Binder variants against a DUF2004 domain-containing protein

Target sequence: MDRVFEGHGIRFEYPDDWILHEQSSAEEITLTVHSPDTSFWSLTLIFDRPDPQRVLDTVLDTFREEYTEIDVYPSDVRLNDQPTLACELDFVCHELLGSAFLRAVATPDFTLFVLYQGADLELDERQPLLEKVTGSLTWETDSEELSDESPWRDIV

Starting minibinder: MSEEEKEEEEIKKQKEELRKLFDEAIEKAKKKGVSKKEQLEKAKKYFHIIPMFIMALIFENFDKEYFKKTAKSLKKKLKELIKEVEEMEEEQ

This is the structural model for those sequences.
């Protein structure tokens, strides 16, 4: 991990041969990091602070509308050492097999959403890098403490 | 028709156009007729667009202005990618 993004109250690290793009509006900032192949990592900050469950449900509904088949698996994971709503899904897009990994968490300043994905053939090599990028993601929580519980566990 | 109804109809039209362009791009990536290396390069180009398309659809639910900007940019990228794939086929 040779590059660092720091801005908008967040920080993460990513490989130096991946390309970062930022797109923003008054209500949302999206940062995407593209590998040289099919792998993709993204972070979205939503300043209207929708419920993380609503964000996750919307993403799952969108995948279900656009893809013939998806399989969804709840995950018990953390971001910035805080519990998240999380799942992993497998999807088929026009005969291409892919997997996506979703994380949603509320903060005092925004709702934070992570999505990373890739084609299954490449994820065996790329998933460890995508997980290192995700594990490097931090934001300030020193004045506001989030619950230590995982909201996702109660839904499954 | 109210201003809200006009905006929703415009967003619906933009979604339909994005879906058509996305489907065209995917179908061209799957088209064979040249080397396996070329088919792989086409697939890589289109697979990078898949998450951008999905993100545009997702975030319309949270910020319509963000969607409008993203849709315009994505349409341009999809049209450029389709043209690139067509040019690769002409090099045969």
């Amino acid at each position: 991990m040779d590059r660092v993004f720091e801005g908008h109250g967040i920080r993460f690290e990513y490989p130096d041969d991946w390309i970062l793009h930022e797109q923003s509006s008054a209500e949302e900032i999206t940062l995407t990091v593209h590998s040289p192949d099919t792998s993709f990592w993204s972070l979205t900050l939503i300043f209207d602070r929708p419920d993380p469950q609503r964000v996750l449900d919307t993403v799952l509904d969108t995948f279900r509308e656009e893809y013939t088949e998806i399989d969804v698996y709840p995950s018990d994971v953390r971001l910035n050492d805080q519990p998240t709503l999380a799942c992993e899904l497998d999807f088929v897009c026009h005969e291409l097999l892919g997997s996506a990994f979703l994380r949603a968490v509320a903060t005092p300043d925004f709702t934070l959403f992570v999505l990373y994905q890739g084609a299954d053939l490449e994820l065996d090599e790329r998933q460890p890098l995508l997980e290192k990028v995700t594990g490097s993601l931090t934001w300030e929580t020193d004045s506001e403490e989030l619950s230590d519980e995982s909201p996702w566990r109660d839904i499954v | 028709m109210s201003e809200e109804e006009k905006e929703e109809e415009e967003i619906k039209k933009q979604k339909e156009e994005l879906r058509k362009l996305f489907d065209e791009a995917i179908e061209k990536a799957k088209k064979k007729g040249v080397s396996k290396k070329e088919q792989l390069e086409k697939a890589k180009k289109y697979f990078h667009i898949i998450p951008m398309f999905i993100m545009a659809l997702i975030f319309e639910n949270f910020d319509k202005e963000y969607f409008k900007k993203t849709a315009k940019s994505l349409k341009k990228k999809l049209k450029e990618l389709i043209k690139e794939v067509e040019e690769m086929e002409e090099e045969q």

The structures and binding effects described here, however plausible, are computed predictions rather than measurements.

1. Problem: Following F53Q/I54V in binder helix 2, how does predicted binding compare with that of the start, our first working design? Solution: It is worse. One substitution replaces an aromatic ring with a polar amide, and the other shortens a hydrophobic side chain. Neither design is placed reliably on the target, so contacts cannot explain the loss.

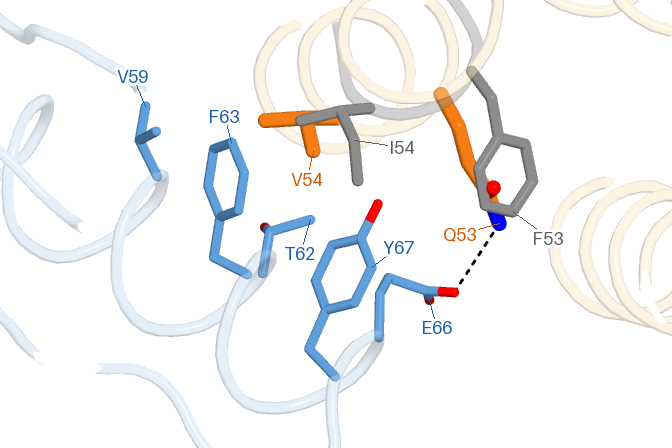
Binder substitutions F53Q/I54V with target V59, T62, F63, E66 and Y67; in close-ups, old side chains are gray, new ones orange and target residues blue. The close-ups each come from a single predicted structure, whose polar contacts are dashed; a bond that most other predictions lack is treated as absent in the text.

2. Problem: How does the R19M variant, altered in helix 1, stack up against the working design? Solution: Behind it in predicted binding. Methionine keeps a long side chain but gives up the positive charge. With both poses uncertain, no particular contact can be blamed.

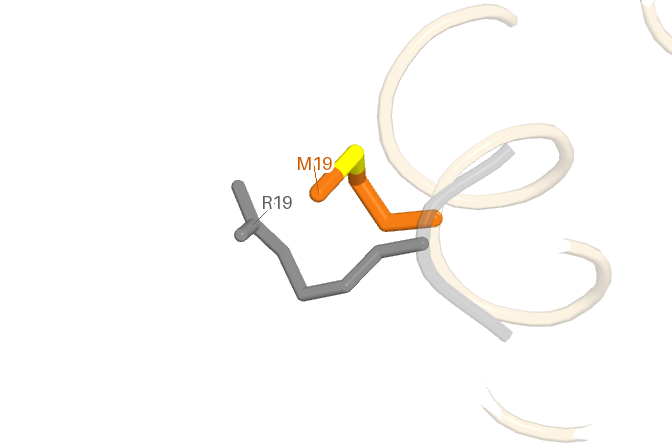
Binder R19M, with the old binder overlaid on the new pose and no target residue near enough to draw.

3. Problem: Which direction does affinity move with F53L/T70I? Solution: Downward, the prediction says. Helix 2 loses an aromatic ring and helix 3 a hydroxyl group. Their effects cannot be separated, and the binding geometry is unresolved.

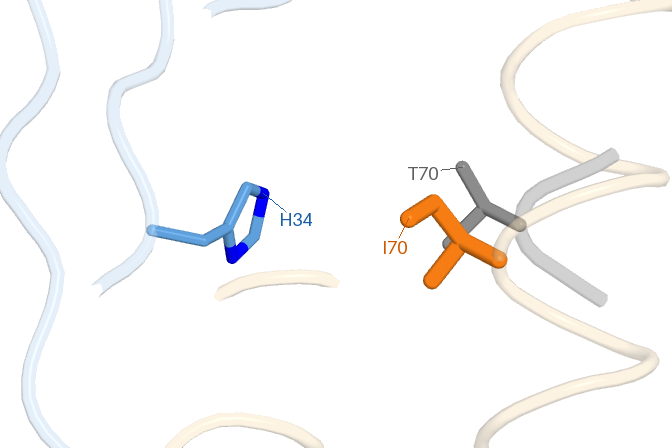
Binder T70I near target H34, with the old binder overlaid on the new pose.

4. Problem: Following F47G in helix 2, how does the binder compare with the working design? Solution: It is predicted to bind worse. Glycine removes a large hydrophobic surface and tends to loosen helices. Either could matter, but there is no dependable pose to consult.

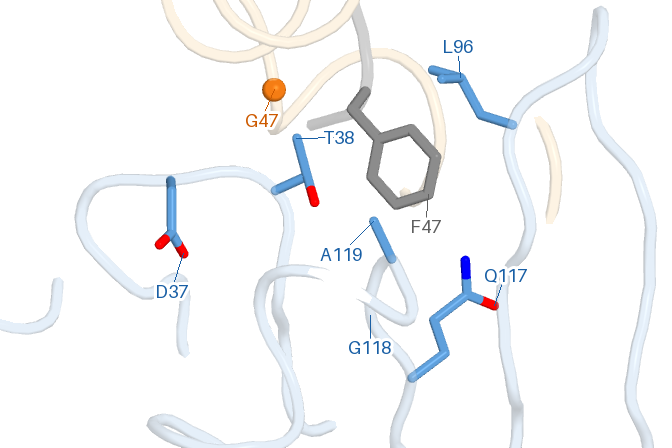
Binder F47G with target D37, T38, L96, Q117, G118 and A119.

5. Problem: Where does the D63K variant stand against the working design? Solution: Behind it in modelled binding. The charge flips from negative to positive in the binder loop after helix 2, although its partners on the target cannot be assigned in either design.

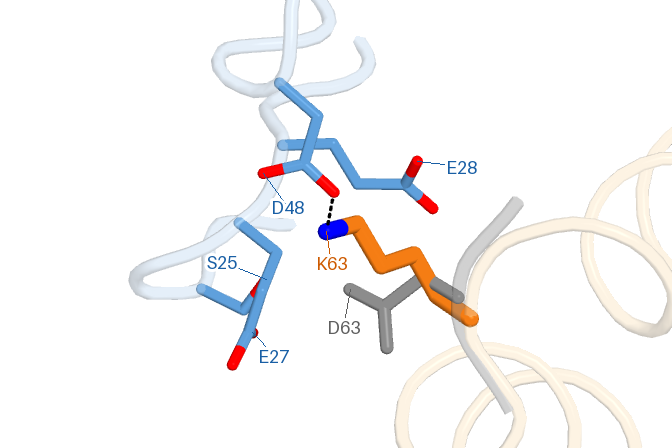
Binder D63K with target S25, E27, E28 and D48.

6. Problem: Which way does affinity go with F47S? Solution: Predicted affinity falls. Serine, like glycine, leaves this helix 2 position without its ring. The poses remain doubtful, but the two results together suggest that hydrophobic bulk is useful here.

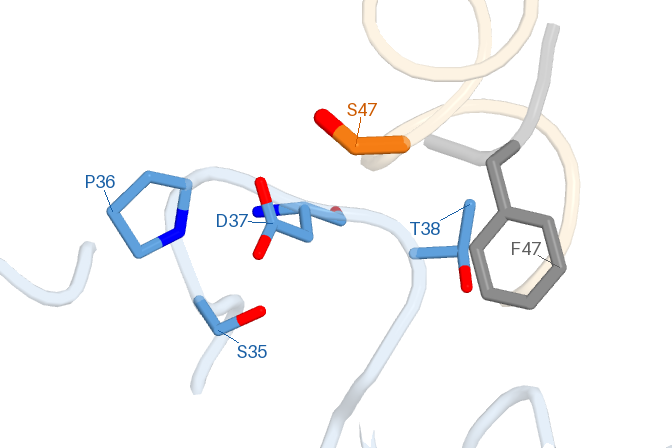
Binder F47S with target S35, P36, D37 and T38, the old binder superimposed on the new pose.

7. Problem: After I54K/F62E, how does binding compare with that of the working design? Solution: It is expected to be weaker. Two hydrophobic residues in helix 2 become charged. Lost nonpolar packing is a plausible cause, though no trustworthy structure confirms it or singles out either substitution.

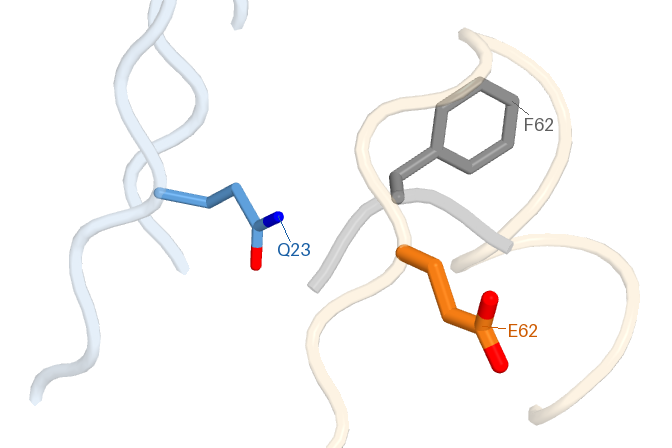
Binder F62E near target Q23, with the old binder overlaid on the new pose.

8. Problem: How does the D63E variant stack up against the working design? Solution: It trails in computed binding. The loop keeps its negative charge on a side chain one carbon longer. Charge alone therefore seems insufficient, although the contacts are unknown.

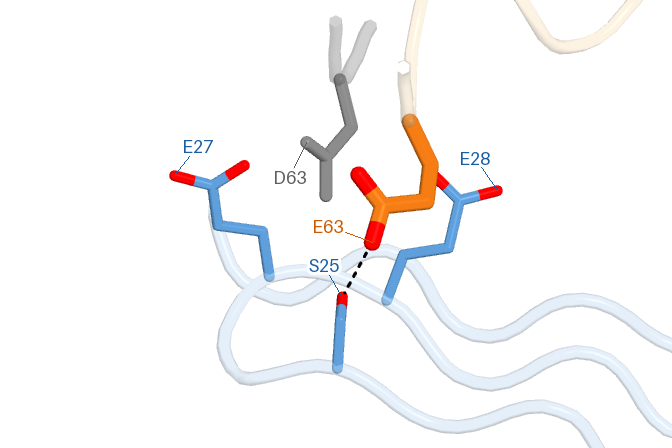
Binder D63E with target S25, E27 and E28.

9. Problem: Which direction does affinity move with D63I? Solution: Downward, by prediction, again without a settled pose. Positive, longer negative and hydrophobic replacements all fall short, suggesting that this loop prefers the compact, polar shape of aspartate.

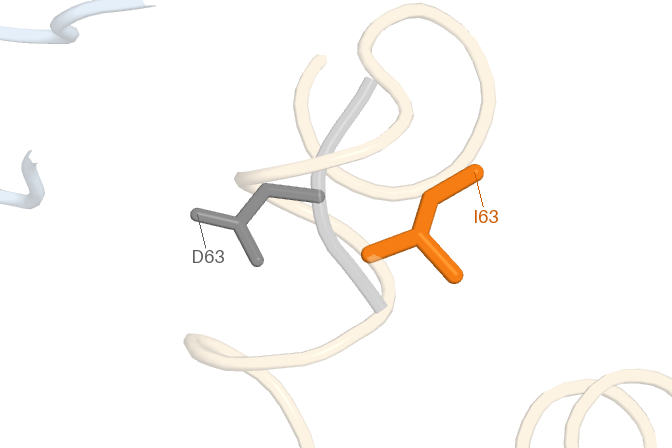
Binder D63I, with the old binder superimposed on the new pose and no target residue within drawing distance.

10. Problem: Following M52V in helix 2, how does the binder compare with the working design? Solution: It is predicted to bind comparably. A shorter, branched hydrophobic residue appears tolerated, though uncertain placement limits that lesson. The working design keeps M52.

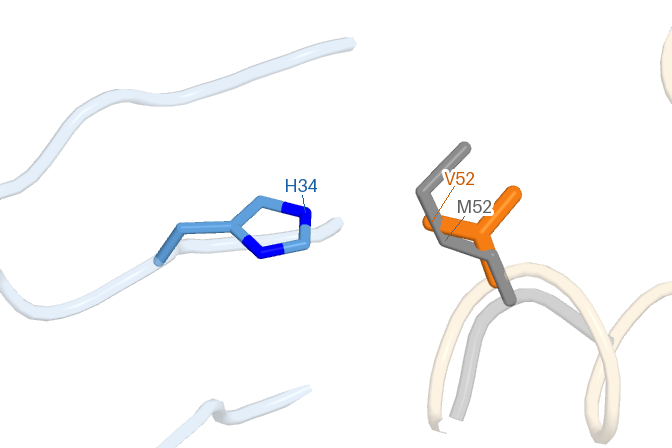
Binder M52V near target H34.

11. Problem: How does the R19K/F47G variant measure up to the working design? Solution: It falls behind in predicted binding. Helix 1 keeps its charge while helix 2 loses a ring. The result agrees with F47G alone, but without reliable contacts or a separate test, the effect of R19K is unknown.

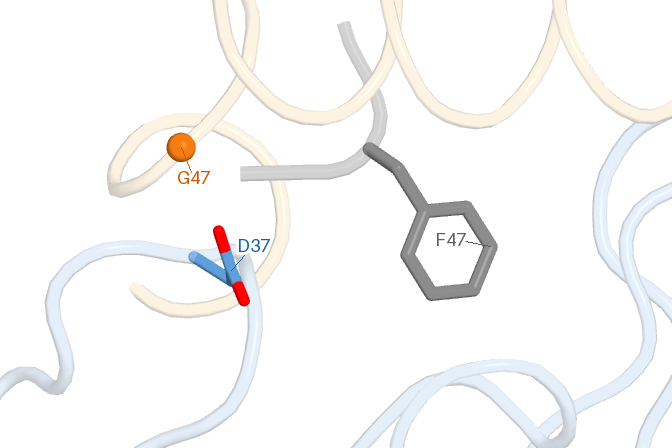
Binder F47G near target D37, with the old binder overlaid on the new pose.

12. Problem: Where does affinity go with F62M, at the end of helix 2? Solution: Modelled affinity drops. Methionine is still hydrophobic, so the size or rigidity of the ring may matter, though neither pose is firm enough to tell. The start remains the working design.

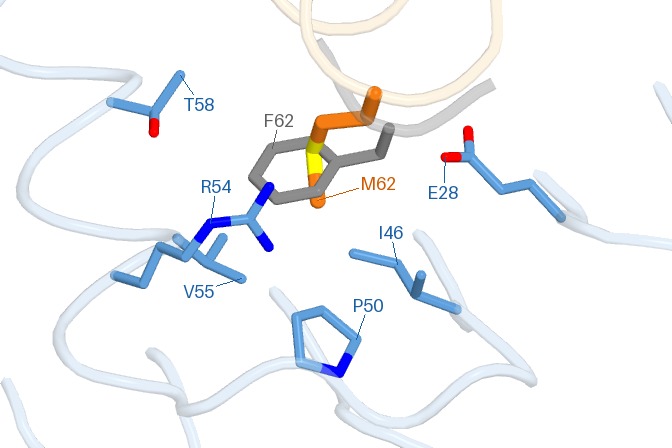
Binder F62M with target E28, I46, P50, R54, V55 and T58.

13. Problem: Following I50K in helix 2, how does the binder compare with the working design? Solution: It is predicted to bind far better, and becomes the working design. An uncertain placement gives way to a defined one, in which binder K50 forms a salt bridge with target E66 and rests against target Y67 and C93. Lysine plausibly suits this spot because its long hydrocarbon stem offers packing while its charged tip meets the acid. Isoleucine, shorter and branched near the backbone, may fit poorly. This comparison does not separate shape from charge.

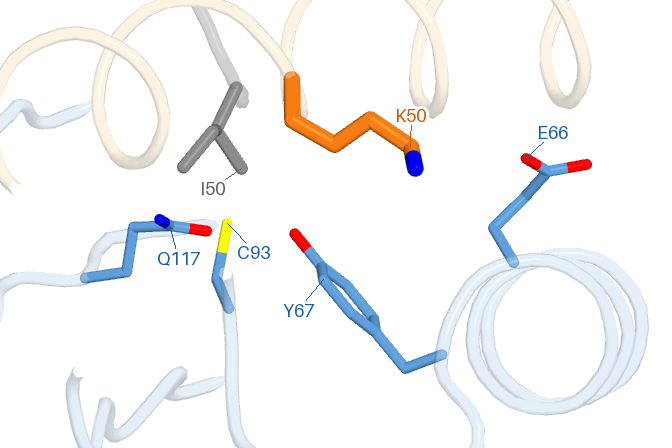
Binder I50K with target E66, Y67, C93 and Q117.

14. Problem: How does the F47L/L57V variant, with both substitutions in helix 2, stack up against the working design? Solution: Far behind it in predicted binding, so it is set aside. Binder F47 nestles among target T38, F91, C93, L96, G98, G118 and A119, whereas leucine reaches only T38, C93 and L96. Binder L57 lies against target T62 and E66, and valine keeps only T62. Elsewhere, binder K44 loses its salt bridge to target E122, and binder K50 leaves target C93. A new salt bridge from binder K30 to target E95 and packing of binder F53 against target E66 do not compensate. An underfilled pocket around binder position 47 would fit the glycine and serine results, but L57V may share the blame.

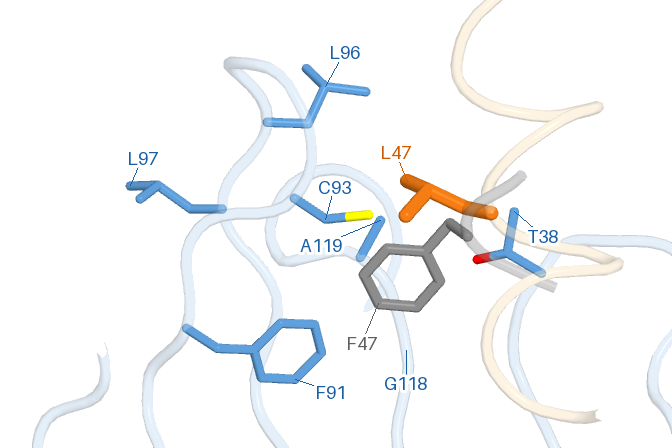
Binder F47L with target T38, F91, C93, L96, L97, G118 and A119.

15. Problem: Which direction does affinity move with F59H in helix 2? Solution: Sharply upward in the prediction, and the substitution is carried forward. Phenylalanine touches target E28, T44, I46 and F113. Histidine gives up the hydrophobic I46 and F113, keeps E28 and T44, adds T30 and hydrogen-bonds to E28. A polar ring probably suits this patch of acid and hydroxyl groups because it can offer a hydrogen bond while covering them. Meanwhile, binder M55 gains contact with target L115, and binder K44 loses contact with target T38.

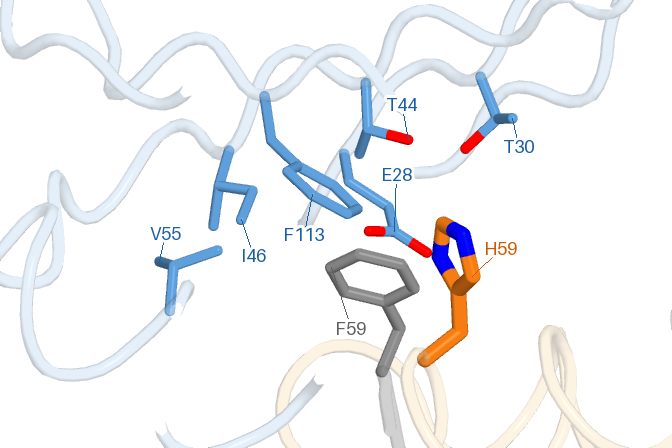
Binder F59H with target E28, T30, T44, I46, V55 and F113.

16. Problem: Following P51G/I54V in helix 2, how does the binder compare with the working design? Solution: It is expected to bind better, and both substitutions are kept. Binder P51 sits against target F40 and Q117, while glycine only grazes these and Y67. Binder V54 retains the isoleucine's contacts with target F63, E66 and Y67. Nearby, binder H48 gains packing and a hydrogen bond with target H34, and binder K44 returns to target T38. Removing a mid-helix proline may let the backbone settle more favorably, but neither substitution is tested alone, so the credit belongs to the pair.

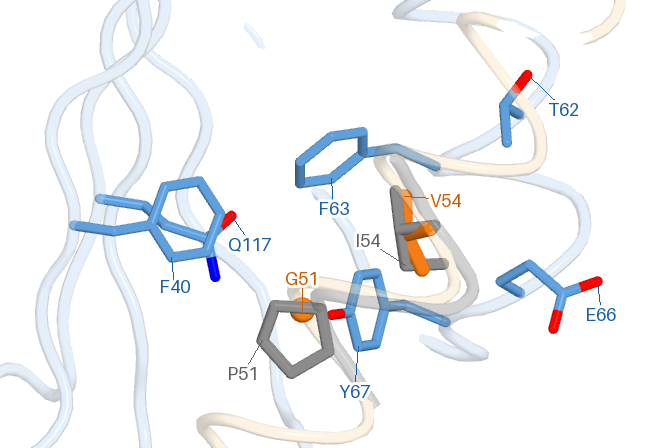
Binder P51G/I54V with target F40, T62, F63, E66, Y67 and Q117.

17. Problem: How does the K50F variant stack up against the working design? Solution: Roughly level in predicted binding, so K50 stays. Phenylalanine loses the salt bridge but still lies against target E66, Y67 and C93. Binder H48 adds a hydrogen bond to the backbone of target D37 and contact with target F40, while binder M52 reaches target T32. These gains may offset the lost charge pair, or reach and packing may matter more than charge at this helix 2 position.

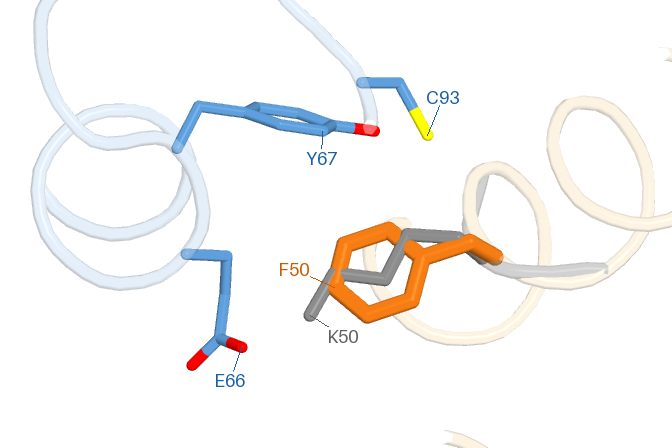
Binder K50F with target E66, Y67 and C93.

The best design overall carries I50K/P51G/I54V/F59H and is predicted to bind far better than the start, with a confidently modelled interface: MSEEEKEEEEIKKQKEELRKLFDEAIEKAKKKGVSKKEQLEKAKKYFHIKGMFVMALIHENFDKEYFKKTAKSLKKKLKELIKEVEEMEEEQ

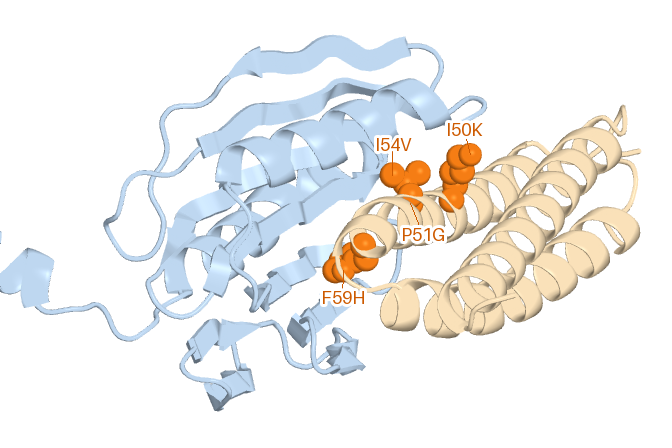
The final complex, with the target pale blue, the binder pale orange and side chains that differ from the start as orange spheres.

The predictions favor an interface carried by binder helix 2. It needs a large aromatic residue at position 47, filling the pocket around target F91, C93 and L96, and appears to prefer another at 62, against target I46, P50 and V55. Between them, binder V54, M55, L57 and I58 supply hydrophobic packing across target F40, T62, F63 and L115. Binder position 50 takes a side chain that reaches target E66, Y67 and C93, with lysine and phenylalanine serving about equally. Position 59 favors histidine, which hydrogen-bonds to target E28 and T44 in the final model, and the loop favors D63, hydrogen-bonded to target S25 despite the acids nearby.

The same predictions prefer the binder pair G51/V54 to P51/I54. They argue against isoleucine at 50, shrinking F47, charging positions 54 and 62 together, and putting methionine in place of R19, whose charge pairs with target E66 in the final model. The preferences at binder positions 19, 62 and 63 are less certain, because those substitutions are compared only in designs without a reliable pose.